# Side-chain preferences at a nanobody interface with VSIG4

The target is V-set and immunoglobulin domain-containing protein 4 (VSIG4): GSTGSRPILEVPESVTGPWRGDVNLPCTYDPLQGYTQVLVRWLVQRGSDPVTIFLRDSSGDHIQQAQYQGRLHVSHRVPGDVSLQLSTLEMDDRSHYTCEVTWQTPDGNQVVRDRITELRVQK

The starting binder is a nanobody: QVQLVESGGGLVQPGRSLRLSCAASGYTYDISLFAWYRQAPGKQRELVASILIVGLTNYADSVKGRFTISRDNGKNTVYLQMNSLKPEDTAVYYCNVNNRDYWGQGTQVTVSS

Computed backbone of the complex, before any changes:
Amino acid sequence: GSTGSRPILEVPESVTGPWRGDVNLPCTYDPLQGYTQVLVRWLVQRGSDPVTIFLRDSSGDHIQQAQYQGRLHVSHRVPGDVSLQLSTLEMDDRSHYTCEVTWQTPDGNQVVRDRITELRVQK
Amino acid sequence: QVQLVESGGGLVQPGRSLRLSCAASGYTYDISLFAWYRQAPGKQRELVASILIVGLTNYADSVKGRFTISRDNGKNTVYLQMNSLKPEDTAVYYCNVNNRDYWGQGTQVTVSS
């Protein structure tokens, strides 16, 4: 049933941001009792291949690609909000972005979910 | 296409070791979660071990201290080192990626005198 598909990530199908401006790519979920967030990744499509740009684990936040250093942050504000904030948009930032979250369940297993948003950049 | 190919099974005597491998092809990025499951005849498939991309592992109580899961990030390959094998470890072993309901053929492990 529908309860077997939780937690559910919510992302928009697309987001448009201004060239040289800032944009937020929402990614949220309703926290479930007993489910602990243990990994967050954001990936960007580079040609045919997705590439990890951000990773959050128990040791902290890690920007994985040099072109995003200083321009990319992922929300810590509230539980269940792992939205990506990207500043100083470049035309090369246009792509599909995947939000991926992993939880540990109450019985010690792990659950992975992902969803994709298209980022458009407008002059 | 995504494919899961398990290998390394065989017939061994109790107390011996085997090393299983699983190649996950069709993925062009590092997989977040690998897991090994096993299924004996007439039983439900059960989790044996799992490993996250960051190295965090989990083991079933029945295999703790005897089995070790590991992964080669860049190759999208997961391994299961099985030491001190017992007859109750006899099963078909399957790897799994990111909790998806998608399974390969598995590899048979038989532990008997």

Residues are numbered sequentially along each chain, without an antibody numbering scheme. The site lies mostly on the target's strands. The binder's CDR1 meets target R41, L43, D49, P50 and E100, while CDR2 reaches target L55 and D57. All three CDRs and the framework touch the target strand running from G108 to R113. Each structure and effect described here comes from a computational prediction and has no experimental confirmation.

Every mutant is compared with its parent, the best design at that point.

## The CDR loops against the target's strands

The CDR3 substitution N99->R makes the nanobody far less likely to bind, by the model. In the parent, N99 hydrogen-bonds to the backbone of target Q110 and V112 and rests against V111. The mutant has no reliable placement, which suggests that a long, charged side chain cannot fit so close to the strand.

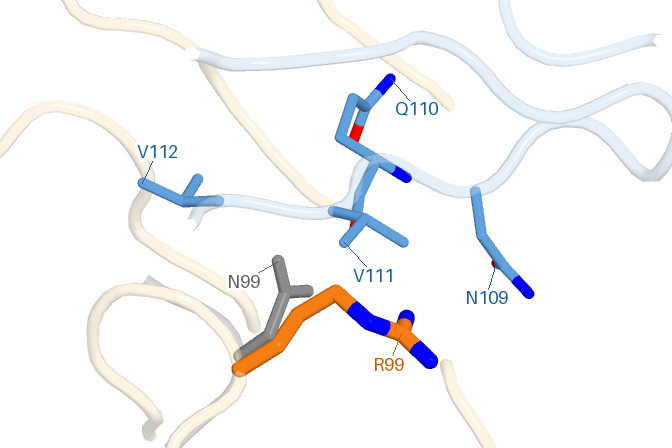
N99->R beside target Q110, V111 and V112, with the old side chain in gray, the new one in orange and target residues in blue. Dashes in these pictures mark polar contacts in a single prediction; the text goes by what most predictions agree on, which may be fewer bonds.

In CDR2, L52->E is predicted to be very harmful. The parent's leucine lies against target Q110, whereas the glutamate mutant yields no trustworthy complex. Partly burying a carboxylate probably costs more in lost hydration than this surface can repay.

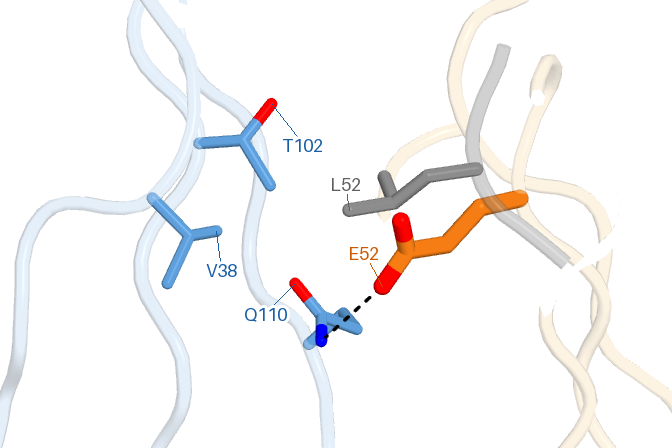
L52->E with target V38, T102 and Q110.

V54->I, also in CDR2, is predicted to be harmless but brings no gain, so the parent stays. Valine contacts target L55 and D57, and isoleucine keeps these while reaching L39. Extra hydrophobic contact here appears to be worth little.

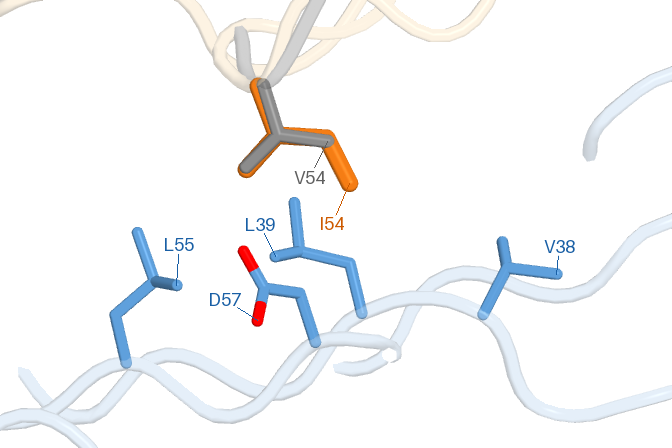
V54->I among target L39, L55 and D57.

The CDR1 mutant S32->D underperforms severely in silico. The serine hydrogen-bonds to target R41 and E100, an oppositely charged pair that suits a hydroxyl able to both accept and donate. Aspartate leaves the binding mode uncertain, plausibly because it is larger, cannot donate and repels E100.

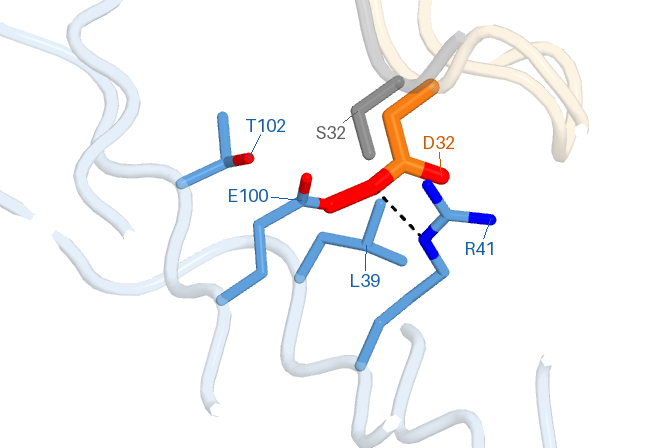
S32->D next to target R41 and E100.

With L52->F, the model finds binding much less likely. Leucine's contact with target Q110 gives way to an arrangement too uncertain to interpret. Since phenylalanine is also hydrophobic, the position seems to select for size and shape as well.

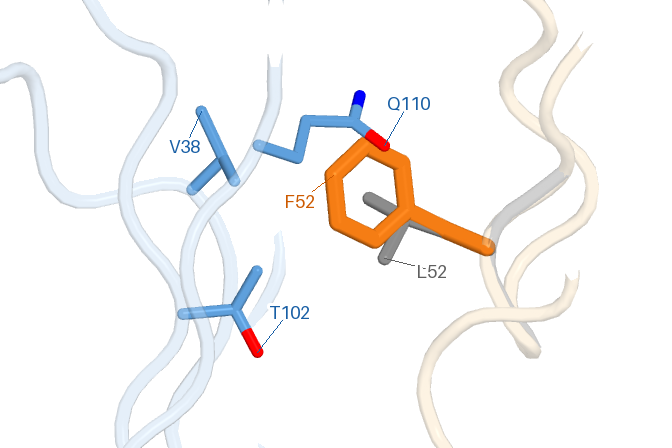
L52->F overlaid on the parent's pose, with target V38, T102 and Q110.

Back in CDR3, N99->I is predicted to do great harm. Isoleucine is close to asparagine in size, but it is branched near the main chain and has no polar group to offer the backbone of target Q110 and V112. Either feature could explain why no dependable complex emerges.

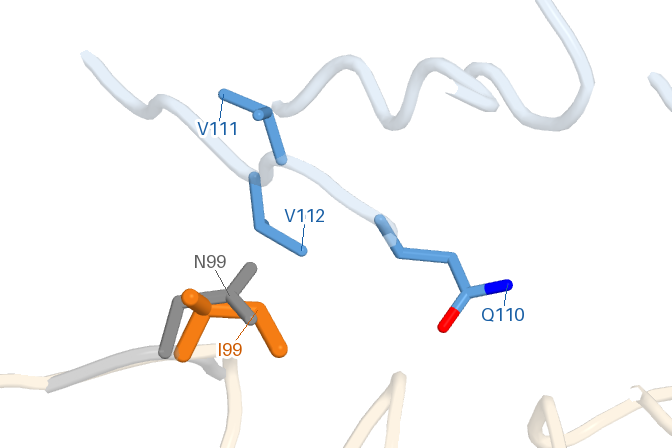
N99->I alongside target Q110, V111 and V112.

The neighbouring substitution N98->H underperforms in silico. Histidine preserves asparagine's contact with target V112, but binder N99 loses its hydrogen bond to the V112 backbone. The ring may nudge the loop, so that the cost appears at the adjacent position.

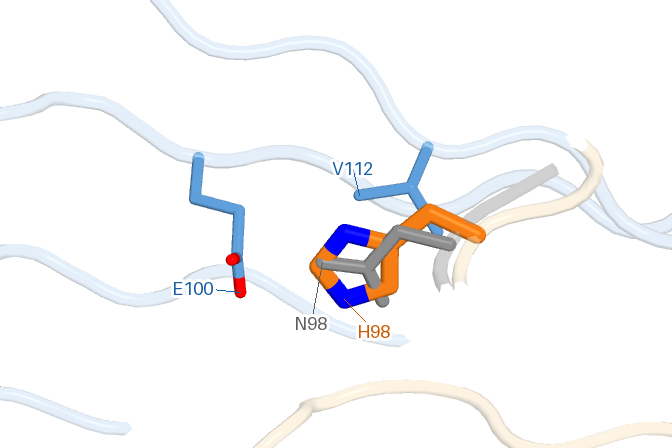
N98->H with target E100 and V112.

By the model, the N99->Y mutant is far less likely to bind, and its position on the target is unresolved. Tyrosine can form hydrogen bonds, but its hydroxyl sits beyond a bulky ring, presumably too far out to replace asparagine's bonds to the target backbone.

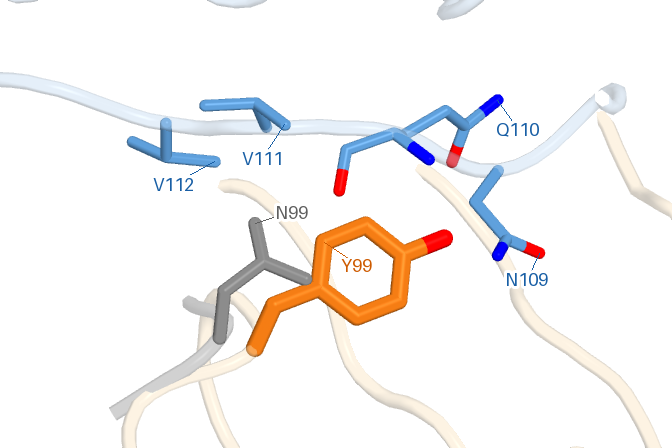
N99->Y superimposed on the parent's pose, beside target N109 to V112.

S50->R, in CDR2, is predicted to be strongly harmful. The serine only grazes target Q110, yet the arginine mutant cannot be placed with confidence. A lightly engaged residue need not have free space around it, and arginine may crowd the target strand.

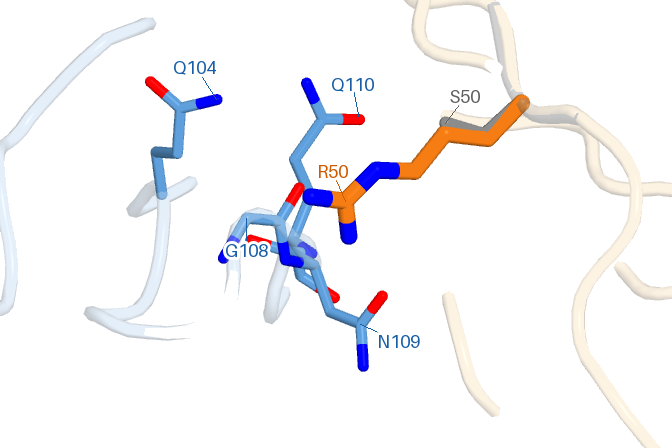
S50->R laid onto the parent's pose, with target Q104, G108, N109 and Q110.

The CDR1 substitution Y29->F underperforms by a wide margin in silico. Tyrosine sits against target L43 and P50, and removing just its hydroxyl leaves no credible binding mode. These contacts do not explain the result, since phenylalanine could in principle make them too.

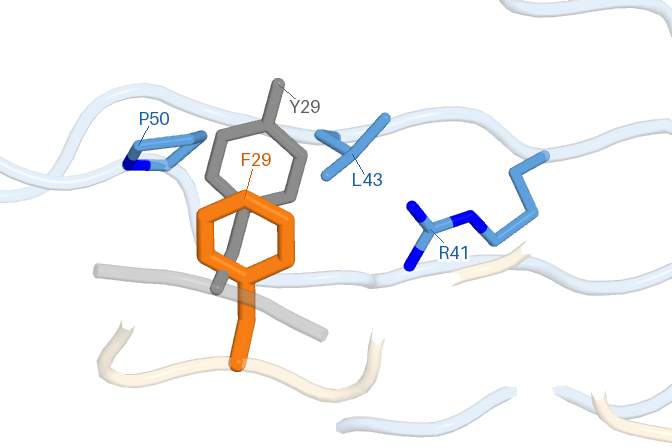
Y29->F near target R41, L43 and P50.

For N99->F, the prediction is one of severe harm. The phenyl ring cannot reproduce asparagine's hydrogen bonds to the backbone of target Q110 and V112, and the modelled complex is unreliable. As with tyrosine, bulk seems poorly tolerated. The starting design remains the parent.

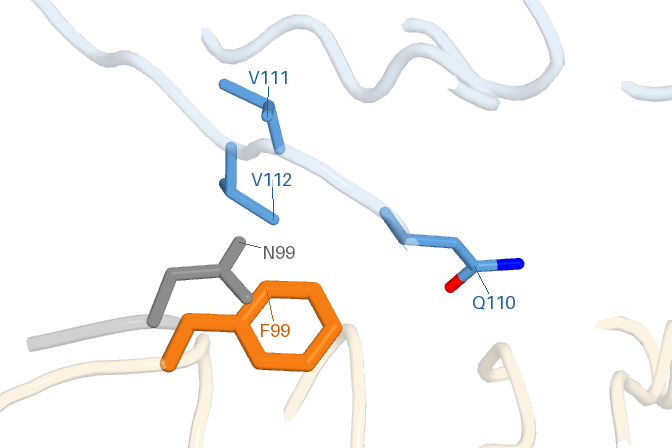
N99->F facing target Q110, V111 and V112.

## CDR2 and the surface around target L39 and D57

V54->T outperforms the parent in silico and is carried forward. Threonine keeps valine's contact with target D57 and gives up that with L55. Elsewhere, binder Y29 now meets target R41, and binder I53 meets target L39. Exchanging a methyl for a hydroxyl may suit the acidic, loop-borne D57, although no new hydrogen bond is seen. Together with the neutral isoleucine result, this suggests that polarity or a small resettling of the loops matters more here than hydrophobic area.

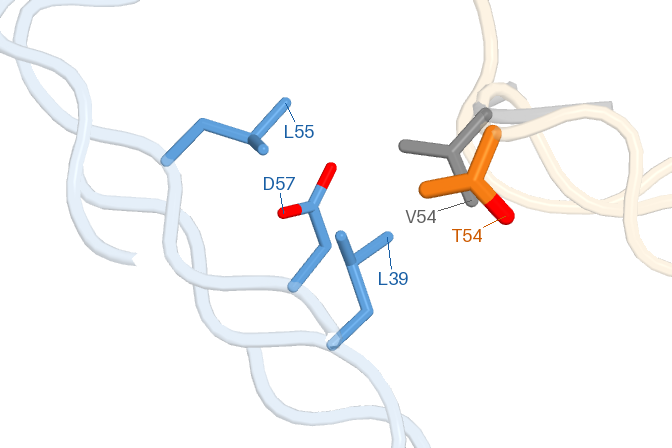
V54->T with target L39, L55 and D57.

On this parent, L52->I leaves the nanobody about as likely to bind, by the model, and is not retained. Leucine now lies against target V38, L39 and T102. Isoleucine instead touches target V38 and Q110, and binder L56 also reaches V38. Given the glutamate and phenylalanine results, position 52 appears to need a medium-sized aliphatic side chain, with some freedom in its exact partners.

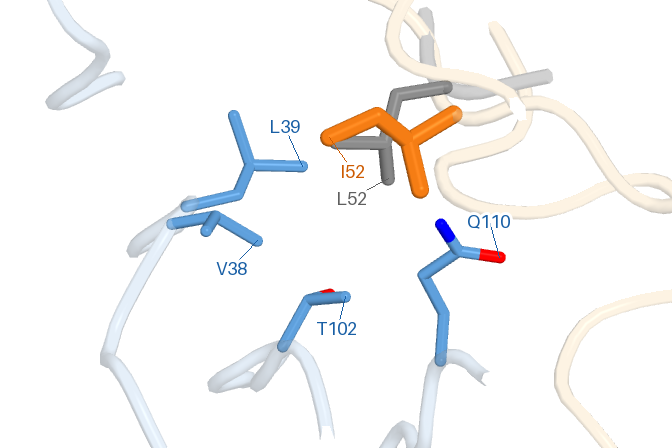
L52->I among target V38, L39, T102 and Q110.

## The target's V112 strand and the surroundings of R41

N99->S is predicted to be helpful, and this mutant becomes the parent. Serine retains the contact with target V111 and the hydrogen bond to the V112 backbone, but drops the bond to Q110. Binder framework residue Y37 gains a hydrogen bond to target N109, while binder Y29, L52 and I53 lose their packing against target R41, T102 and L39, respectively. A smaller polar residue may let the framework settle against the strand, which would also fit the poor showing of larger or nonpolar residues at position 99.

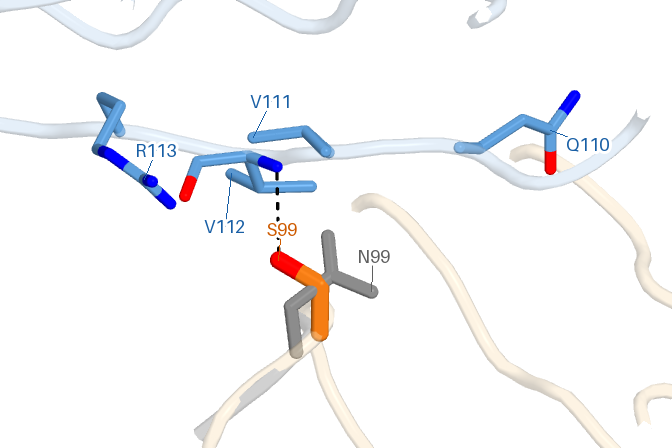
N99->S along target Q110 to R113.

The CDR1 substitution I31->P makes binding more likely, by the model, and joins T54 and S99 in the parent. Isoleucine and proline alike only brush target R41, but binder Y29 regains its contact with that arginine. Because proline restricts the backbone, the benefit may come from holding CDR1 in a suitable shape.

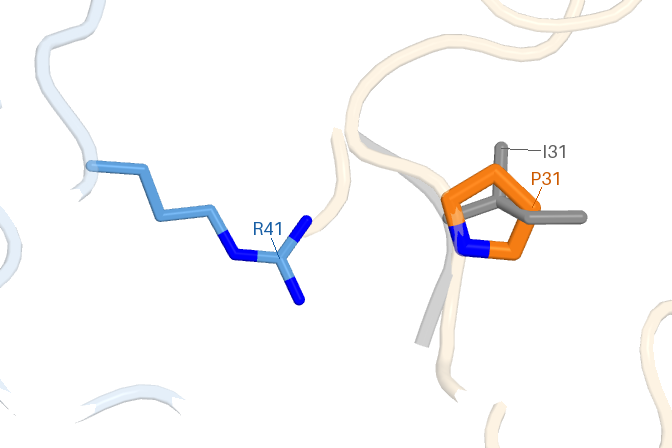
I31->P beside target R41.

S32->T underperforms this parent in silico. Threonine hydrogen-bonds to target R41 and E100 just as serine does, so the contacts offer no explanation. Its extra methyl may be awkward in a confined polar site, though it is less disruptive than the charge of aspartate.

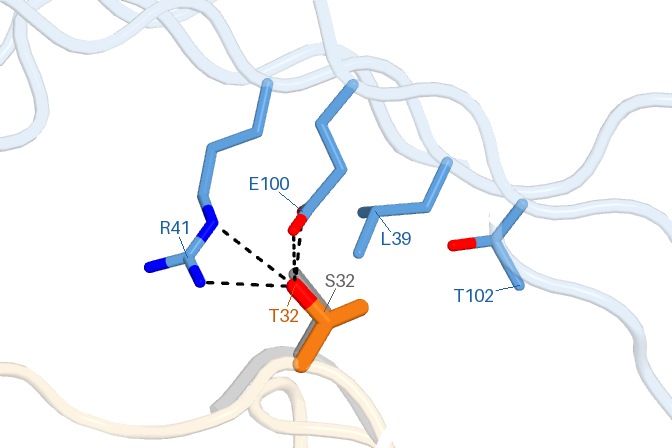
S32->T with target L39, R41, E100 and T102.

In CDR2, I53->E is predicted to be highly harmful. Isoleucine makes only marginal contact with target L39, R41 and L55, whereas glutamate lies against R41 and forms a salt bridge with it. However, the hydrogen bond from binder Y37 to target N109 disappears. The new ion pair may not repay the cost of placing a charge near leucines and disturbing the framework contact.

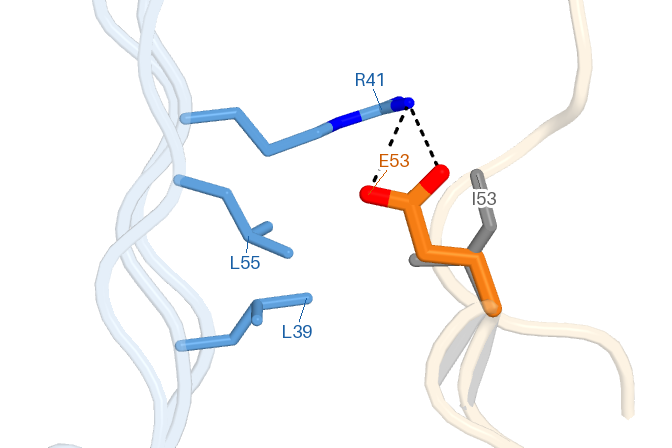
I53->E near target L39, R41 and L55.

The CDR3 mutant N98->I is much less likely to bind, according to the model. Asparagine rests against target V112, and although isoleucine might seem a natural partner for valine, no convincing complex results. With histidine also unfavourable, the compact amide may be needed to maintain the loop's shape.

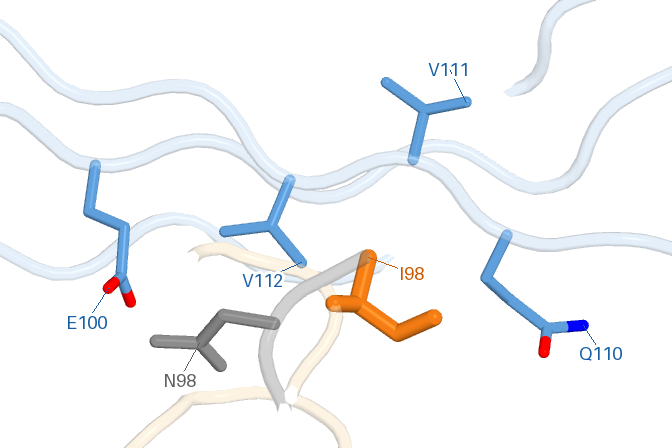
N98->I overlaid on the parent's pose, with target E100, Q110, V111 and V112.

S99->F underperforms heavily in silico. Phenylalanine merely skims target Q110 and V111, losing serine's close fit against V111 and its hydrogen bond to the V112 backbone. Binder Y37 also loses its bond to target N109, and a salt bridge gained between binder R100 and target D114 does not compensate. The ring probably holds the binder away from the strand.

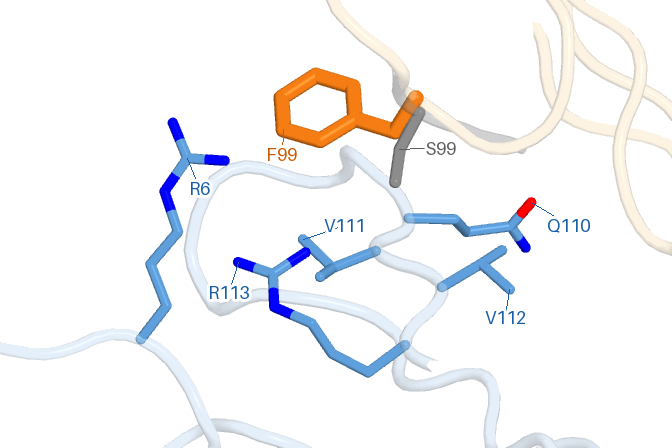
S99->F with target R6 and Q110 to R113.

## The interface as a whole

The best design carries I31->P, V54->T and N99->S: QVQLVESGGGLVQPGRSLRLSCAASGYTYDPSLFAWYRQAPGKQRELVASILITGLTNYADSVKGRFTISRDNGKNTVYLQMNSLKPEDTAVYYCNVNSRDYWGQGTQVTVSS

It far outperforms the starting nanobody in silico, and its interface is predicted with confidence.

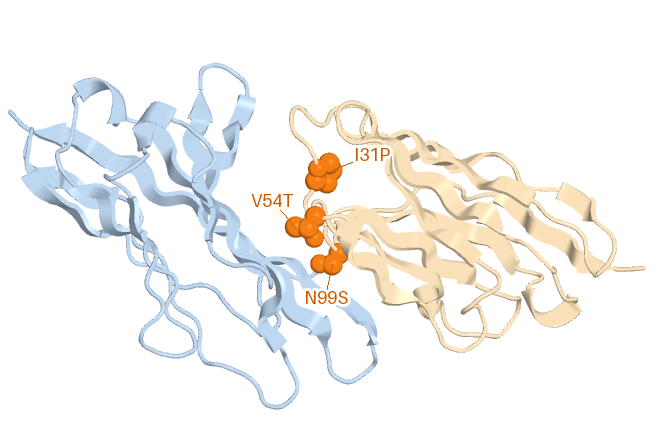
The final complex, with the target in pale blue, the binder in pale orange and the side chains that differ from the start as orange spheres.

The predictions favor a binder that engages both the surface around target R41 and the strand from G108 to V112. On the former, binder Y29 covers target R41, L43 and P50, the backbone of binder D30 bonds to R41, and binder S32 links target R41 and E100. Tyrosine is preferred to phenylalanine at 29 and serine to threonine at 32, with proline at 31 possibly steadying the loop.

Along the strand, the model favors a small polar residue at binder position 99 that can bond to the target backbone, with serine the best of those tried, and asparagine at 98. Binder Y37, S50 and N58 add hydrogen bonds to target N109, Q110 and the G108 backbone, respectively, and binder L33 and L47 supply packing, although of these only position 50 is varied here. In CDR2, the preference is for leucine or isoleucine at 52 and threonine at 54.

The predictions disfavor bulky or nonpolar residues at binder positions 98 and 99, phenylalanine at 52, arginine at 50, and acidic residues at 32, 52 or 53. On this surface, compact side chains that preserve the fit are predicted to serve better than added bulk or an extra salt bridge.